Biochemist: The target is LITAF domain-containing protein: MTKQQEKCPYCQGVKRIRDDLVHYTFRHILQIQNGNELWSIVITNKNEYRTMAYIEYCPKCGRKL

The starting minibinder is: GPGPPLSRLRMVIFEKRKALEFAREYENDPELRRLYEESSRRIAEDVPSPLFRKAVLAMLLASPVIAGRKAEEAEGGDEVEVEIPVN

Predicted starting complex, target first:
């Protein structure tokens, strides 16, 4: 693991991979949490829908989790 | 580099009632479906590796349809684990 991969903010959970927002009526967040969990969170005026997938590699930096 | 091609992903739905509600809304609201699918494609484009991009997109696009259906079929608590194809 390189020093650059060790400092990757995405797989460390510091930075969200994406946080897409449309007029306070739709928000979509993709973030790695707990080391190896890829979380998708969708927030609407009516609902908050959360799913997660187990991953083996960081989709941003490529290091093995 | 990338490991072996991912053919399936294990996915977890944490709140069955919310997942079913979202799946129904997704199916019946064309604008929500458009926004979600567009945001999902934009998110996937932020993933540098073509292999990981494919897996991320498969997770995101399958989630509201397959996961909602599996949550409706599942018995027991509020969490459901499903496997999603990445092909």
């Amino acid at each position: 693991m390189t020093k650059q991969q060790e400092k990757c903010p995405y797989c460390q959970g510091v930075k969200r991979i994406r946080d897409d927002l449309v007029h306070y009526t739709f928000r979509h967040i993709l973030q790695i949490q707990n080391g190896n969990e890829l979380w998708s969170i969708v927030i609407t005026n009516k609902n908050e829908y959360r799913t997660m997938a187990y991953i083996e590699y960081c989709p941003k930096c490529g290091r093995k989790l | 580099g990338p490991g072996p091609p991912l053919s399936r992903l294990r996915m977890v739905i944490f709140e069955k009632r919310k997942a079913l509600e979202f799946a129904r809304e997704y199916e019946n609201d064309p604008e929500l479906r458009r926004l979600y699918e567009e945001s999902s494609r934009r998110i996937a484009e932020d993933v540098p590796s073509p292999l990981f991009r494919k897996a991320v997109l498969a997770m995101l696009l399958a989630s509201p349809v397959i996961a909602g259906r599996k949550a409706e079929e599942a018995e027991g608590g509020d969490e459901v684990e499903v496997e999603i194809p990445v092909n």

Structural biologist: The complexes are computer models, and every binding outcome is predicted from them rather than measured.

Biochemist: What verdict would you give alanine 19 to valine in the binder?

Structural biologist: Neutral; predicted binding is flat. Either side chain rests against target Tyr49 from the first helix. Elsewhere, binder Leu35 gains contact with target His23, while binder Glu15 loses its salt bridge to target Arg50. The starting design remains the incumbent.

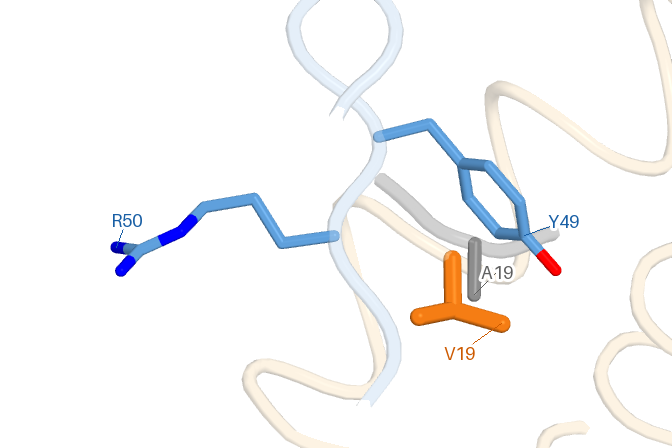
Alanine 19 to valine near target Tyr49 and Arg50, with the old side chain gray, the new one orange and target residues blue. These views use one predicted model apiece and draw its polar contacts as dashes; the text counts only contacts that most of the models share.

Biochemist: Quick check on lysine 18 to arginine: gain, loss, or wash?

Structural biologist: A predicted wash, so lysine stays. Both positively charged residues make the same backbone hydrogen bond with target Asn47.

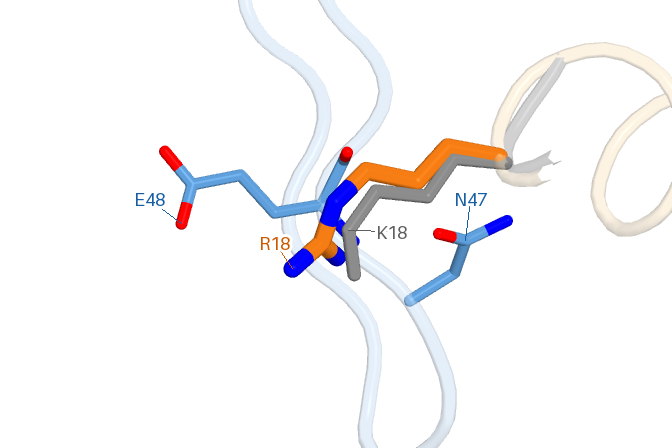
Lysine 18 to arginine, with target Asn47 and Glu48.

Biochemist: True or false: the variant with arginine 10 to alanine and proline 64 to leucine binds less tightly than the incumbent.

Structural biologist: True, it is predicted to bind less tightly. The binder's strand loses Arg10's backbone pairing and packing with target Tyr54. In the third helix, Leu64 settles against target Tyr49, but neighbouring binder Ser63 loses its hydrogen bonds to that tyrosine. Either loss could matter, and neither mutation is kept.

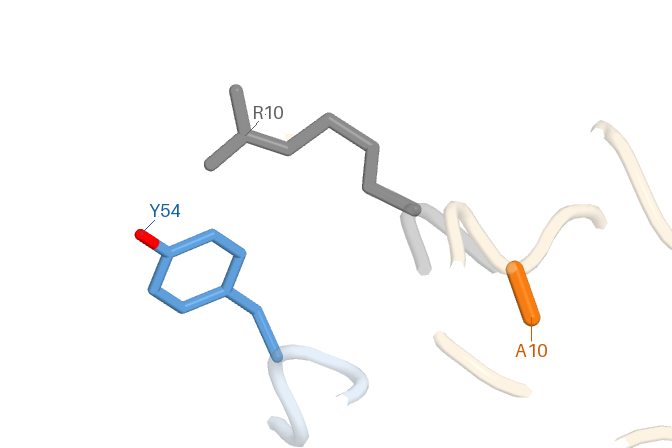
Arginine 10 to alanine, with target Tyr54.

Biochemist: Is the valine 56 to lysine variant likely to gain or lose affinity?

Structural biologist: Likely neither; modelled affinity holds. Val56, in the third helix, only grazes target Leu30, Leu38 and Pro59, and lysine finds no lasting partner. There may have been little to lose. Valine stays.

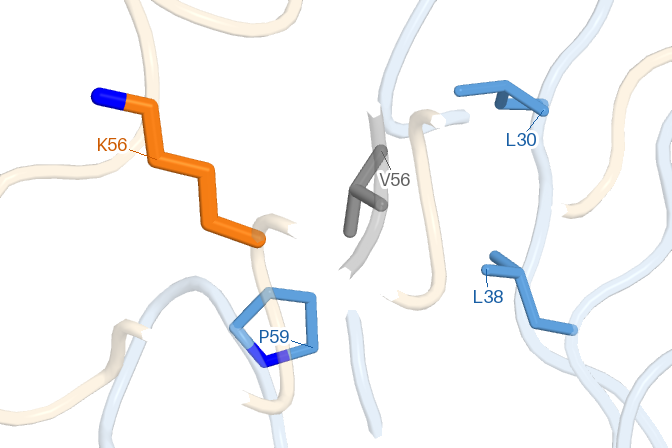
Valine 56 to lysine, with target Leu30, Leu38 and Pro59.

Biochemist: Is phenylalanine 22 to arginine, with proline 64 to alanine, an improvement over the incumbent?

Structural biologist: No, it's a large predicted step backward, and both are dropped. Binder Phe22 lay against target Val42 and Tyr49, while binder Pro64 just brushed that tyrosine. The variant cannot be placed reliably on the target, so its contacts are unknown. Putting charge on a hydrophobic patch is a plausible cause, but neither mutation is isolated.

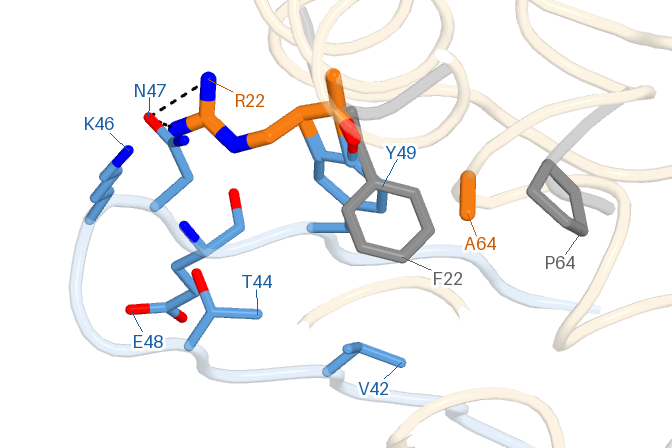
Phenylalanine 22 to arginine and proline 64 to alanine, with target residues including Val42 and Tyr49.

Biochemist: What's your verdict on leucine 32 to phenylalanine?

Structural biologist: Favourable; predicted binding goes up. From the second helix, leucine contacted target Phe26, whereas phenylalanine also reaches target Val42, Thr44 and Tyr49. The larger ring probably covers this mostly nonpolar patch more fully. First-helix contacts shift too: target Tyr49 trades packing with binder Ala19 for Glu21, and gains a hydrogen bond with binder Glu25. This variant becomes the incumbent.

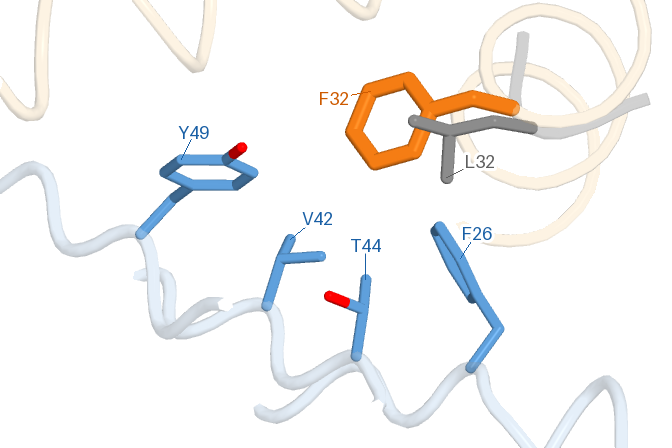
Leucine 32 to phenylalanine, with target Phe26, Val42, Thr44 and Tyr49.

Biochemist: Arginine 42 to lysine: gain, loss, or wash?

Structural biologist: A wash in the models. This second-helix position goes from a backbone hydrogen bond with target Arg18 to a glancing contact, suggesting that the bond contributes little. Arginine stays.

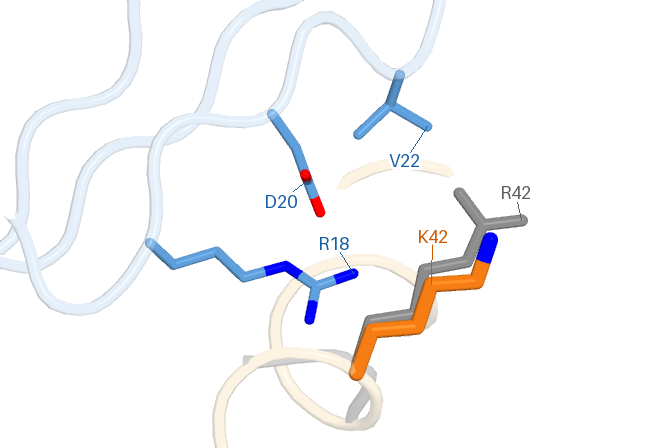
Arginine 42 to lysine, with target Arg18, Asp20 and Val22.

Biochemist: True or false: glycine 3 to lysine, with serine 39 to arginine, weakens binding.

Structural biologist: True, computed binding is weaker, and neither is kept. Binder Lys3, in the opening loop, picks up target Tyr57. In the second helix, Ser39's hydrogen bond to target His28 gives way to an arginine that touches target Val22 and Phe26 and forms a salt bridge with Asp20. It also sits close to target Arg18, so repulsion may outweigh those gains, though Lys3 could share the blame.

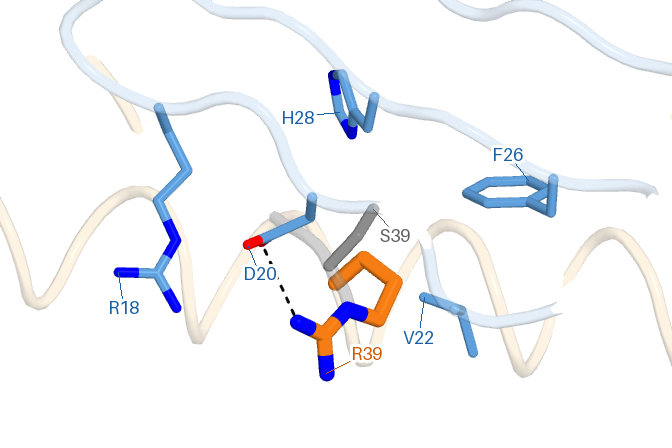
Serine 39 to arginine, with target Arg18, Asp20, Val22, Phe26 and His28.

Biochemist: Assess glycine 3 to leucine together with aspartate 46 to serine: is affinity likely to rise or fall?

Structural biologist: Likely neither; affinity is expected to hold. Binder position 3 has no stable contact either way. Ser46, ending the second helix, gives up aspartate's salt bridge to target Arg18, but still lies against it and keeps a backbone hydrogen bond with target Lys60. That bridge looks dispensable. The incumbent stands.

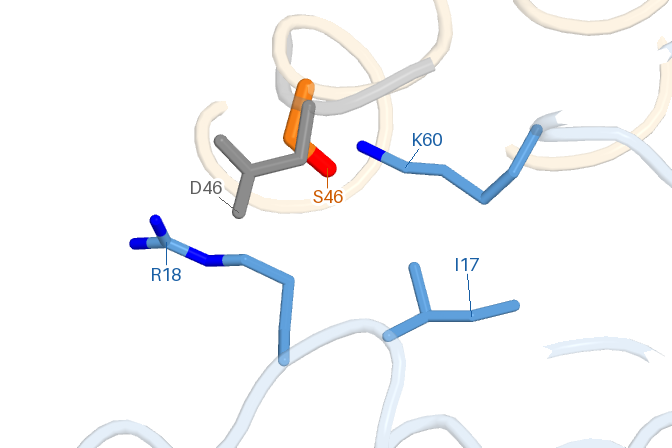
Aspartate 46 to serine, with target Ile17, Arg18 and Lys60.

Biochemist: Is the variant with phenylalanine 14 to proline and methionine 59 to tyrosine an improvement?

Structural biologist: Yes, a predicted improvement. In the third helix, Met59 contacted target Leu38. Tyrosine extends that packing to target Ser40, Met52 and Ala53, and hydrogen-bonds to the backbone of Leu38, Thr51 and Met52. A ring tipped with a hydroxyl seems well suited to strands offering both nonpolar surface and polar groups. In the binder's loop, Pro14 keeps target Trp39 and exchanges Met52 for Arg50. Both mutations carry forward, and the credit can't be divided.

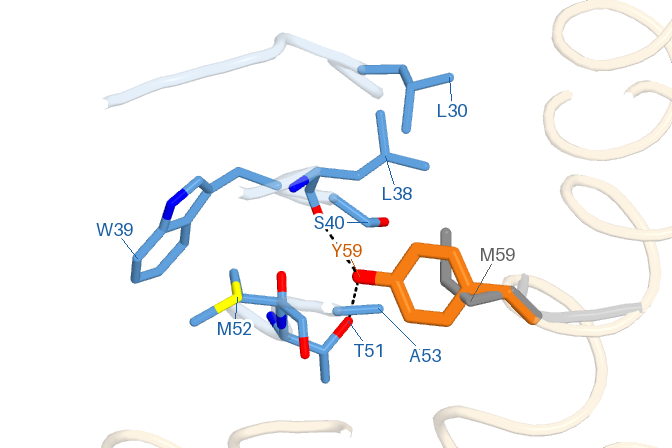
Methionine 59 to tyrosine, with target residues including Leu38, Ser40, Thr51, Met52 and Ala53.

Biochemist: What verdict would you give leucine 9 to phenylalanine plus lysine 18 to leucine?

Structural biologist: Neutral; computed binding is flat. On the binder's strand, Phe9 keeps target Ala53 and adds Ile55. Binder Leu18 replaces a hydrogen bond to target Asn47 with packing against Asn47 and Tyr49. The added contact brings no evident benefit, and neither is kept.

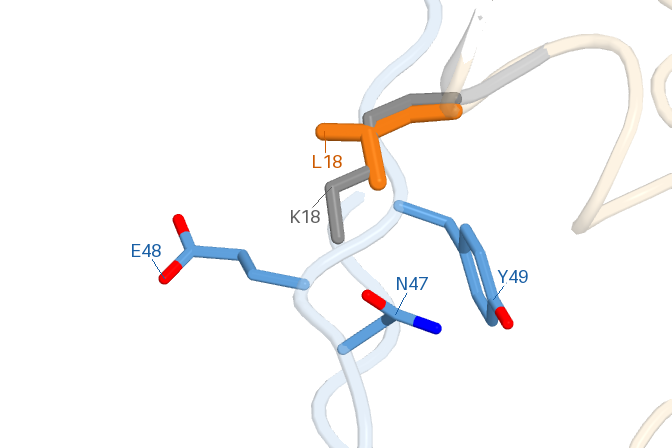
Lysine 18 to leucine, with target Asn47, Glu48 and Tyr49.

Biochemist: Quick check on phenylalanine 22 to methionine: gain, loss, or wash?

Structural biologist: A predicted wash. Methionine leans on target Tyr49 as the ring did, so a hydrophobic side chain may suffice without being aromatic. Phenylalanine stays.

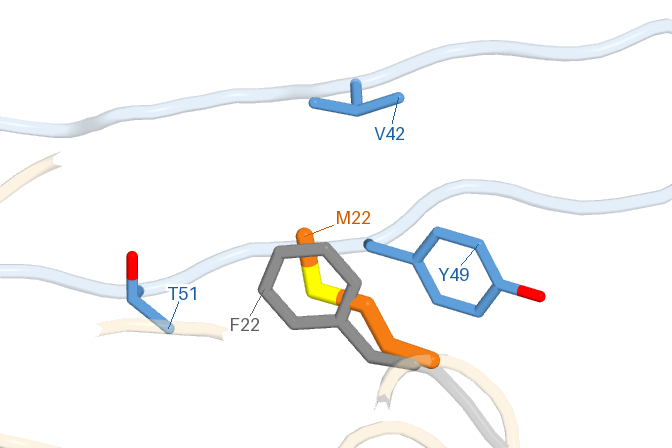
Phenylalanine 22 to methionine, with target Val42, Tyr49 and Thr51.

Biochemist: True or false: serine 39 to asparagine, with valine 47 to methionine, weakens binding.

Structural biologist: False; the variant is predicted to bind more tightly. Binder position 39 moves its hydrogen bond from target His28 to Asp20 and nestles against Asp20 and Val22. A neutral amide can engage that acid without bringing charge near target Arg18. In the binder's following loop, Met47 keeps target Pro59 and adds Lys60, which also gains a salt bridge with binder Asp46. Either mutation could be responsible, and both enter the incumbent.

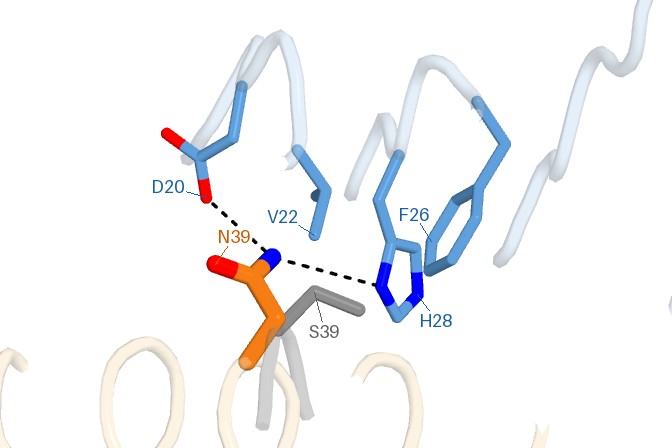
Serine 39 to asparagine, with target Asp20, Val22, Phe26 and His28.

Biochemist: Is the variant with proline 5 to serine and aspartate 46 to arginine likely to gain or lose affinity?

Structural biologist: Likely to lose it, by prediction. Binder position 5 gives up only a faint touch on target Glu56. Binder Arg46 still lies against target Arg18 and keeps the backbone bond with Lys60, but the salt bridge to that lysine disappears, as does binder Asn39's hydrogen bond to target Asp20. I suspect the positive charge between two positive target residues, although it isn't tested alone. Both are dropped.

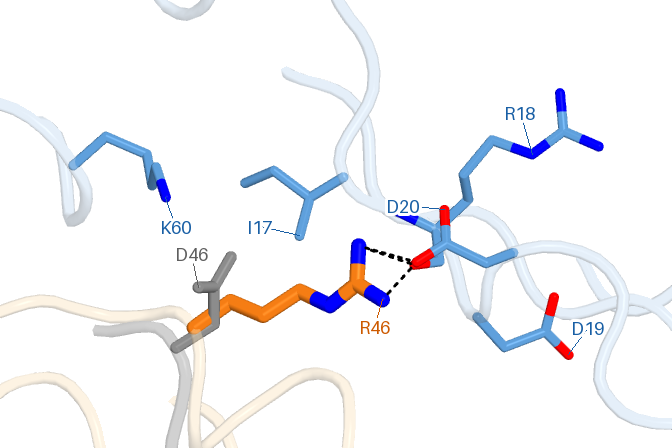
Aspartate 46 to arginine, with target residues including Arg18, Asp20 and Lys60.

Biochemist: Does phenylalanine 22 to methionine, combined with serine 40 to aspartate, improve on the incumbent?

Structural biologist: No, predicted binding falls sharply, and neither is kept. Binder Met22 still meets target Tyr49. Binder Ser40 skimmed target His28, while aspartate has no stable partner. Along that helix, binder Phe32 loses target Val42 and binder Tyr36 loses target His28. Methionine alone was tolerated in the previous incumbent, so suspicion falls on Asp40, whose charge may unsettle the helix's packing.

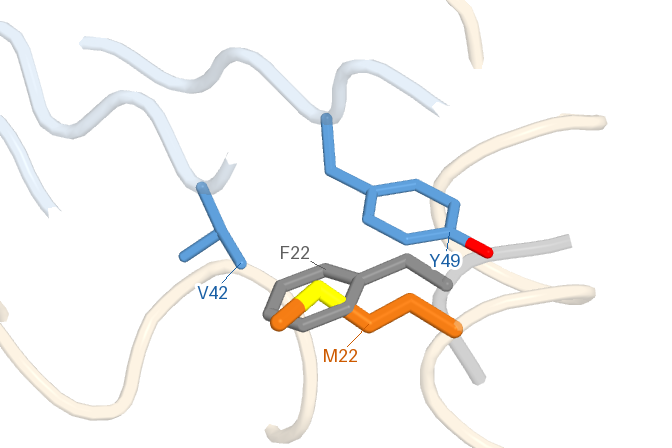
Phenylalanine 22 to methionine, with target Val42 and Tyr49.

Biochemist: Your verdict on asparagine 39 to arginine?

Structural biologist: Unfavourable; modelled binding goes down. Arginine replaces the hydrogen bond to target Asp20 with a salt bridge and reaches target Phe26, but again approaches target Arg18. Binder Asp46 also loses its bridge to target Lys60. Here the mutation stands alone, strengthening the inference that a long, positive side chain suits this mixed-charge patch poorly. Asparagine stays.

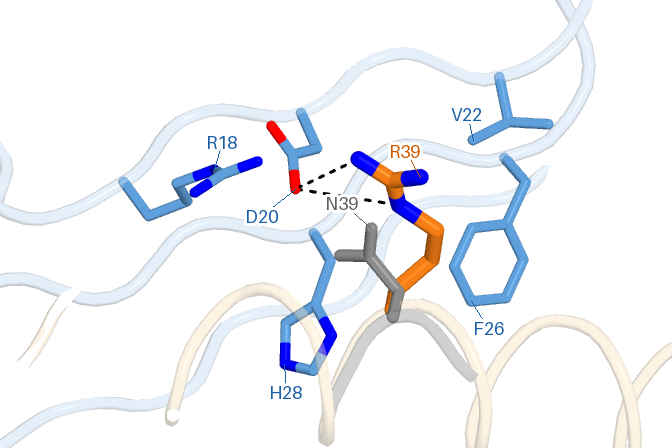
Asparagine 39 to arginine, with target Arg18, Asp20, Val22, Phe26 and His28.

Biochemist: Leucine 9 to histidine with arginine 42 to glutamine: gain, loss, or wash?

Structural biologist: A predicted loss, so the incumbent stands. Binder position 9 leaves target Ala53 for Tyr54 and Ile55, hydrogen-bonding to the tyrosine's backbone. Binder position 42 hardly reaches target Arg18 before or after. These contacts don't explain the decline.

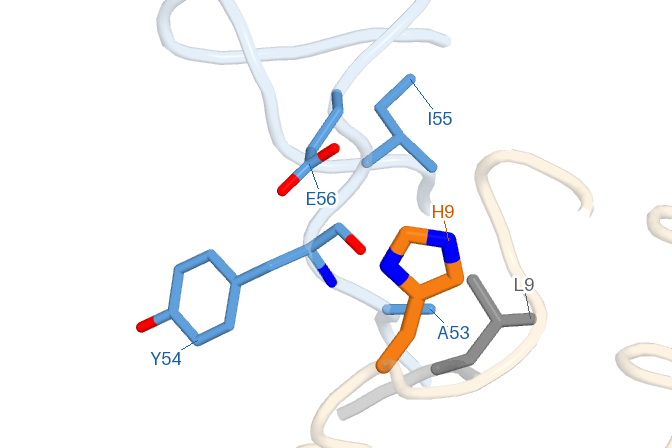
Leucine 9 to histidine, with target Ala53, Tyr54, Ile55 and Glu56.

Biochemist: True or false: the glutamate 15 to aspartate variant binds less tightly than the incumbent.

Structural biologist: False; predicted binding is roughly equal. This loop glutamate only brushes target Glu48 and Arg50, so little seems to be sacrificed when the shorter aspartate loses touch. Glutamate stays.

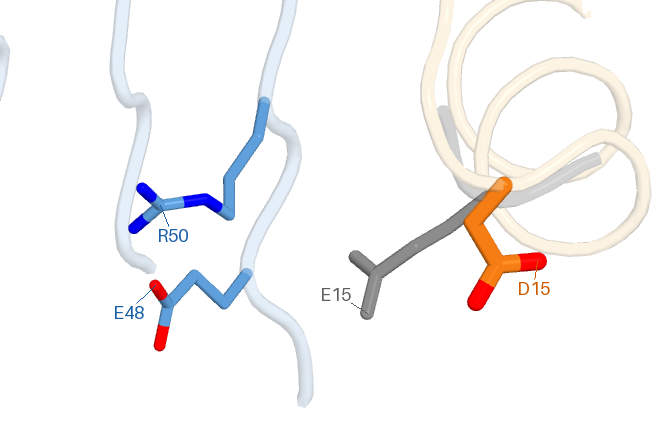
Glutamate 15 to aspartate, with target Glu48 and Arg50.

Biochemist: Assess valine 56 to tyrosine: is it likely to gain or lose affinity?

Structural biologist: It is expected to lose a great deal. Valine now rests on target Pro59. Tyrosine adds target Leu38 and Ile55 and a hydrogen bond to the backbone of Tyr57. However, binder Asn39 loses its hold on target Asp20, and binder Leu9 loses target Ala53. The bulky ring may shift the binder, whereas the flexible lysine tolerated earlier could perhaps turn away. Valine stays.

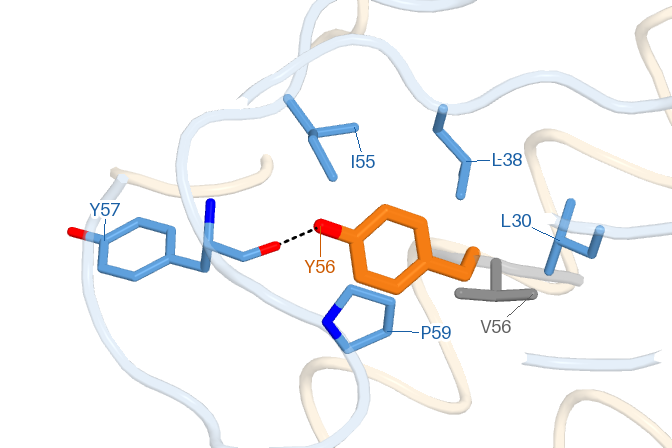
Valine 56 to tyrosine, with target Leu30, Leu38, Ile55, Tyr57 and Pro59.

Biochemist: Which design comes out best overall?

Structural biologist: The one combining leucine 32 to phenylalanine, phenylalanine 14 to proline, methionine 59 to tyrosine, serine 39 to asparagine and valine 47 to methionine. Its predicted binding is far better than the starting design's, and its interface is modelled with confidence.

Its sequence is: GPGPPLSRLRMVIPEKRKALEFAREYENDPEFRRLYEENSRRIAEDMPSPLFRKAVLAYLLASPVIAGRKAEEAEGGDEVEVEIPVN

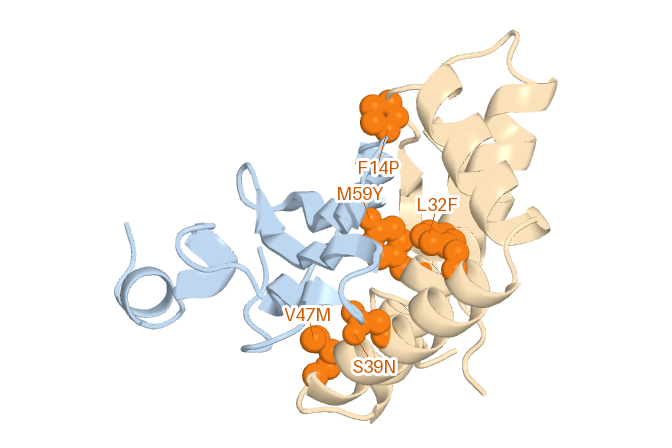
The whole final complex, with the target pale blue, the binder pale orange and side chains that differ from the start as orange spheres.

Biochemist: So what does this target want from a binder?

Structural biologist: The predictions favour a binder strand whose Arg10 and Val12 pair backbones with target Tyr54 and Met52, alongside helices covering nonpolar surface. Binder Phe32, Leu35 and Tyr36 gather around target Phe26, and the aromatic ring at 32 is the only gain traced to a single mutation. Binder position 22 suits a hydrophobic side chain against target Tyr49.

They also favour, as pairs, binder Tyr59 with Pro14, and Asn39 with Met47. That suggests a hydrogen-bonding aromatic at 59 against the target's strands, a neutral polar group at 39 beside target Asp20, and a longer nonpolar chain at 47 over target Pro59 and Lys60. Binder positions 15, 18 and 42 tolerate conservative swaps.

The models argue against arginine at binder 39 and tyrosine at 56, even though both add local contacts. Less certainly, because each came with another mutation, they disfavour arginine at binder 22 or 46 and aspartate at 40. They favour side chains that suit all the surrounding charges and leave the rest of the interface well seated.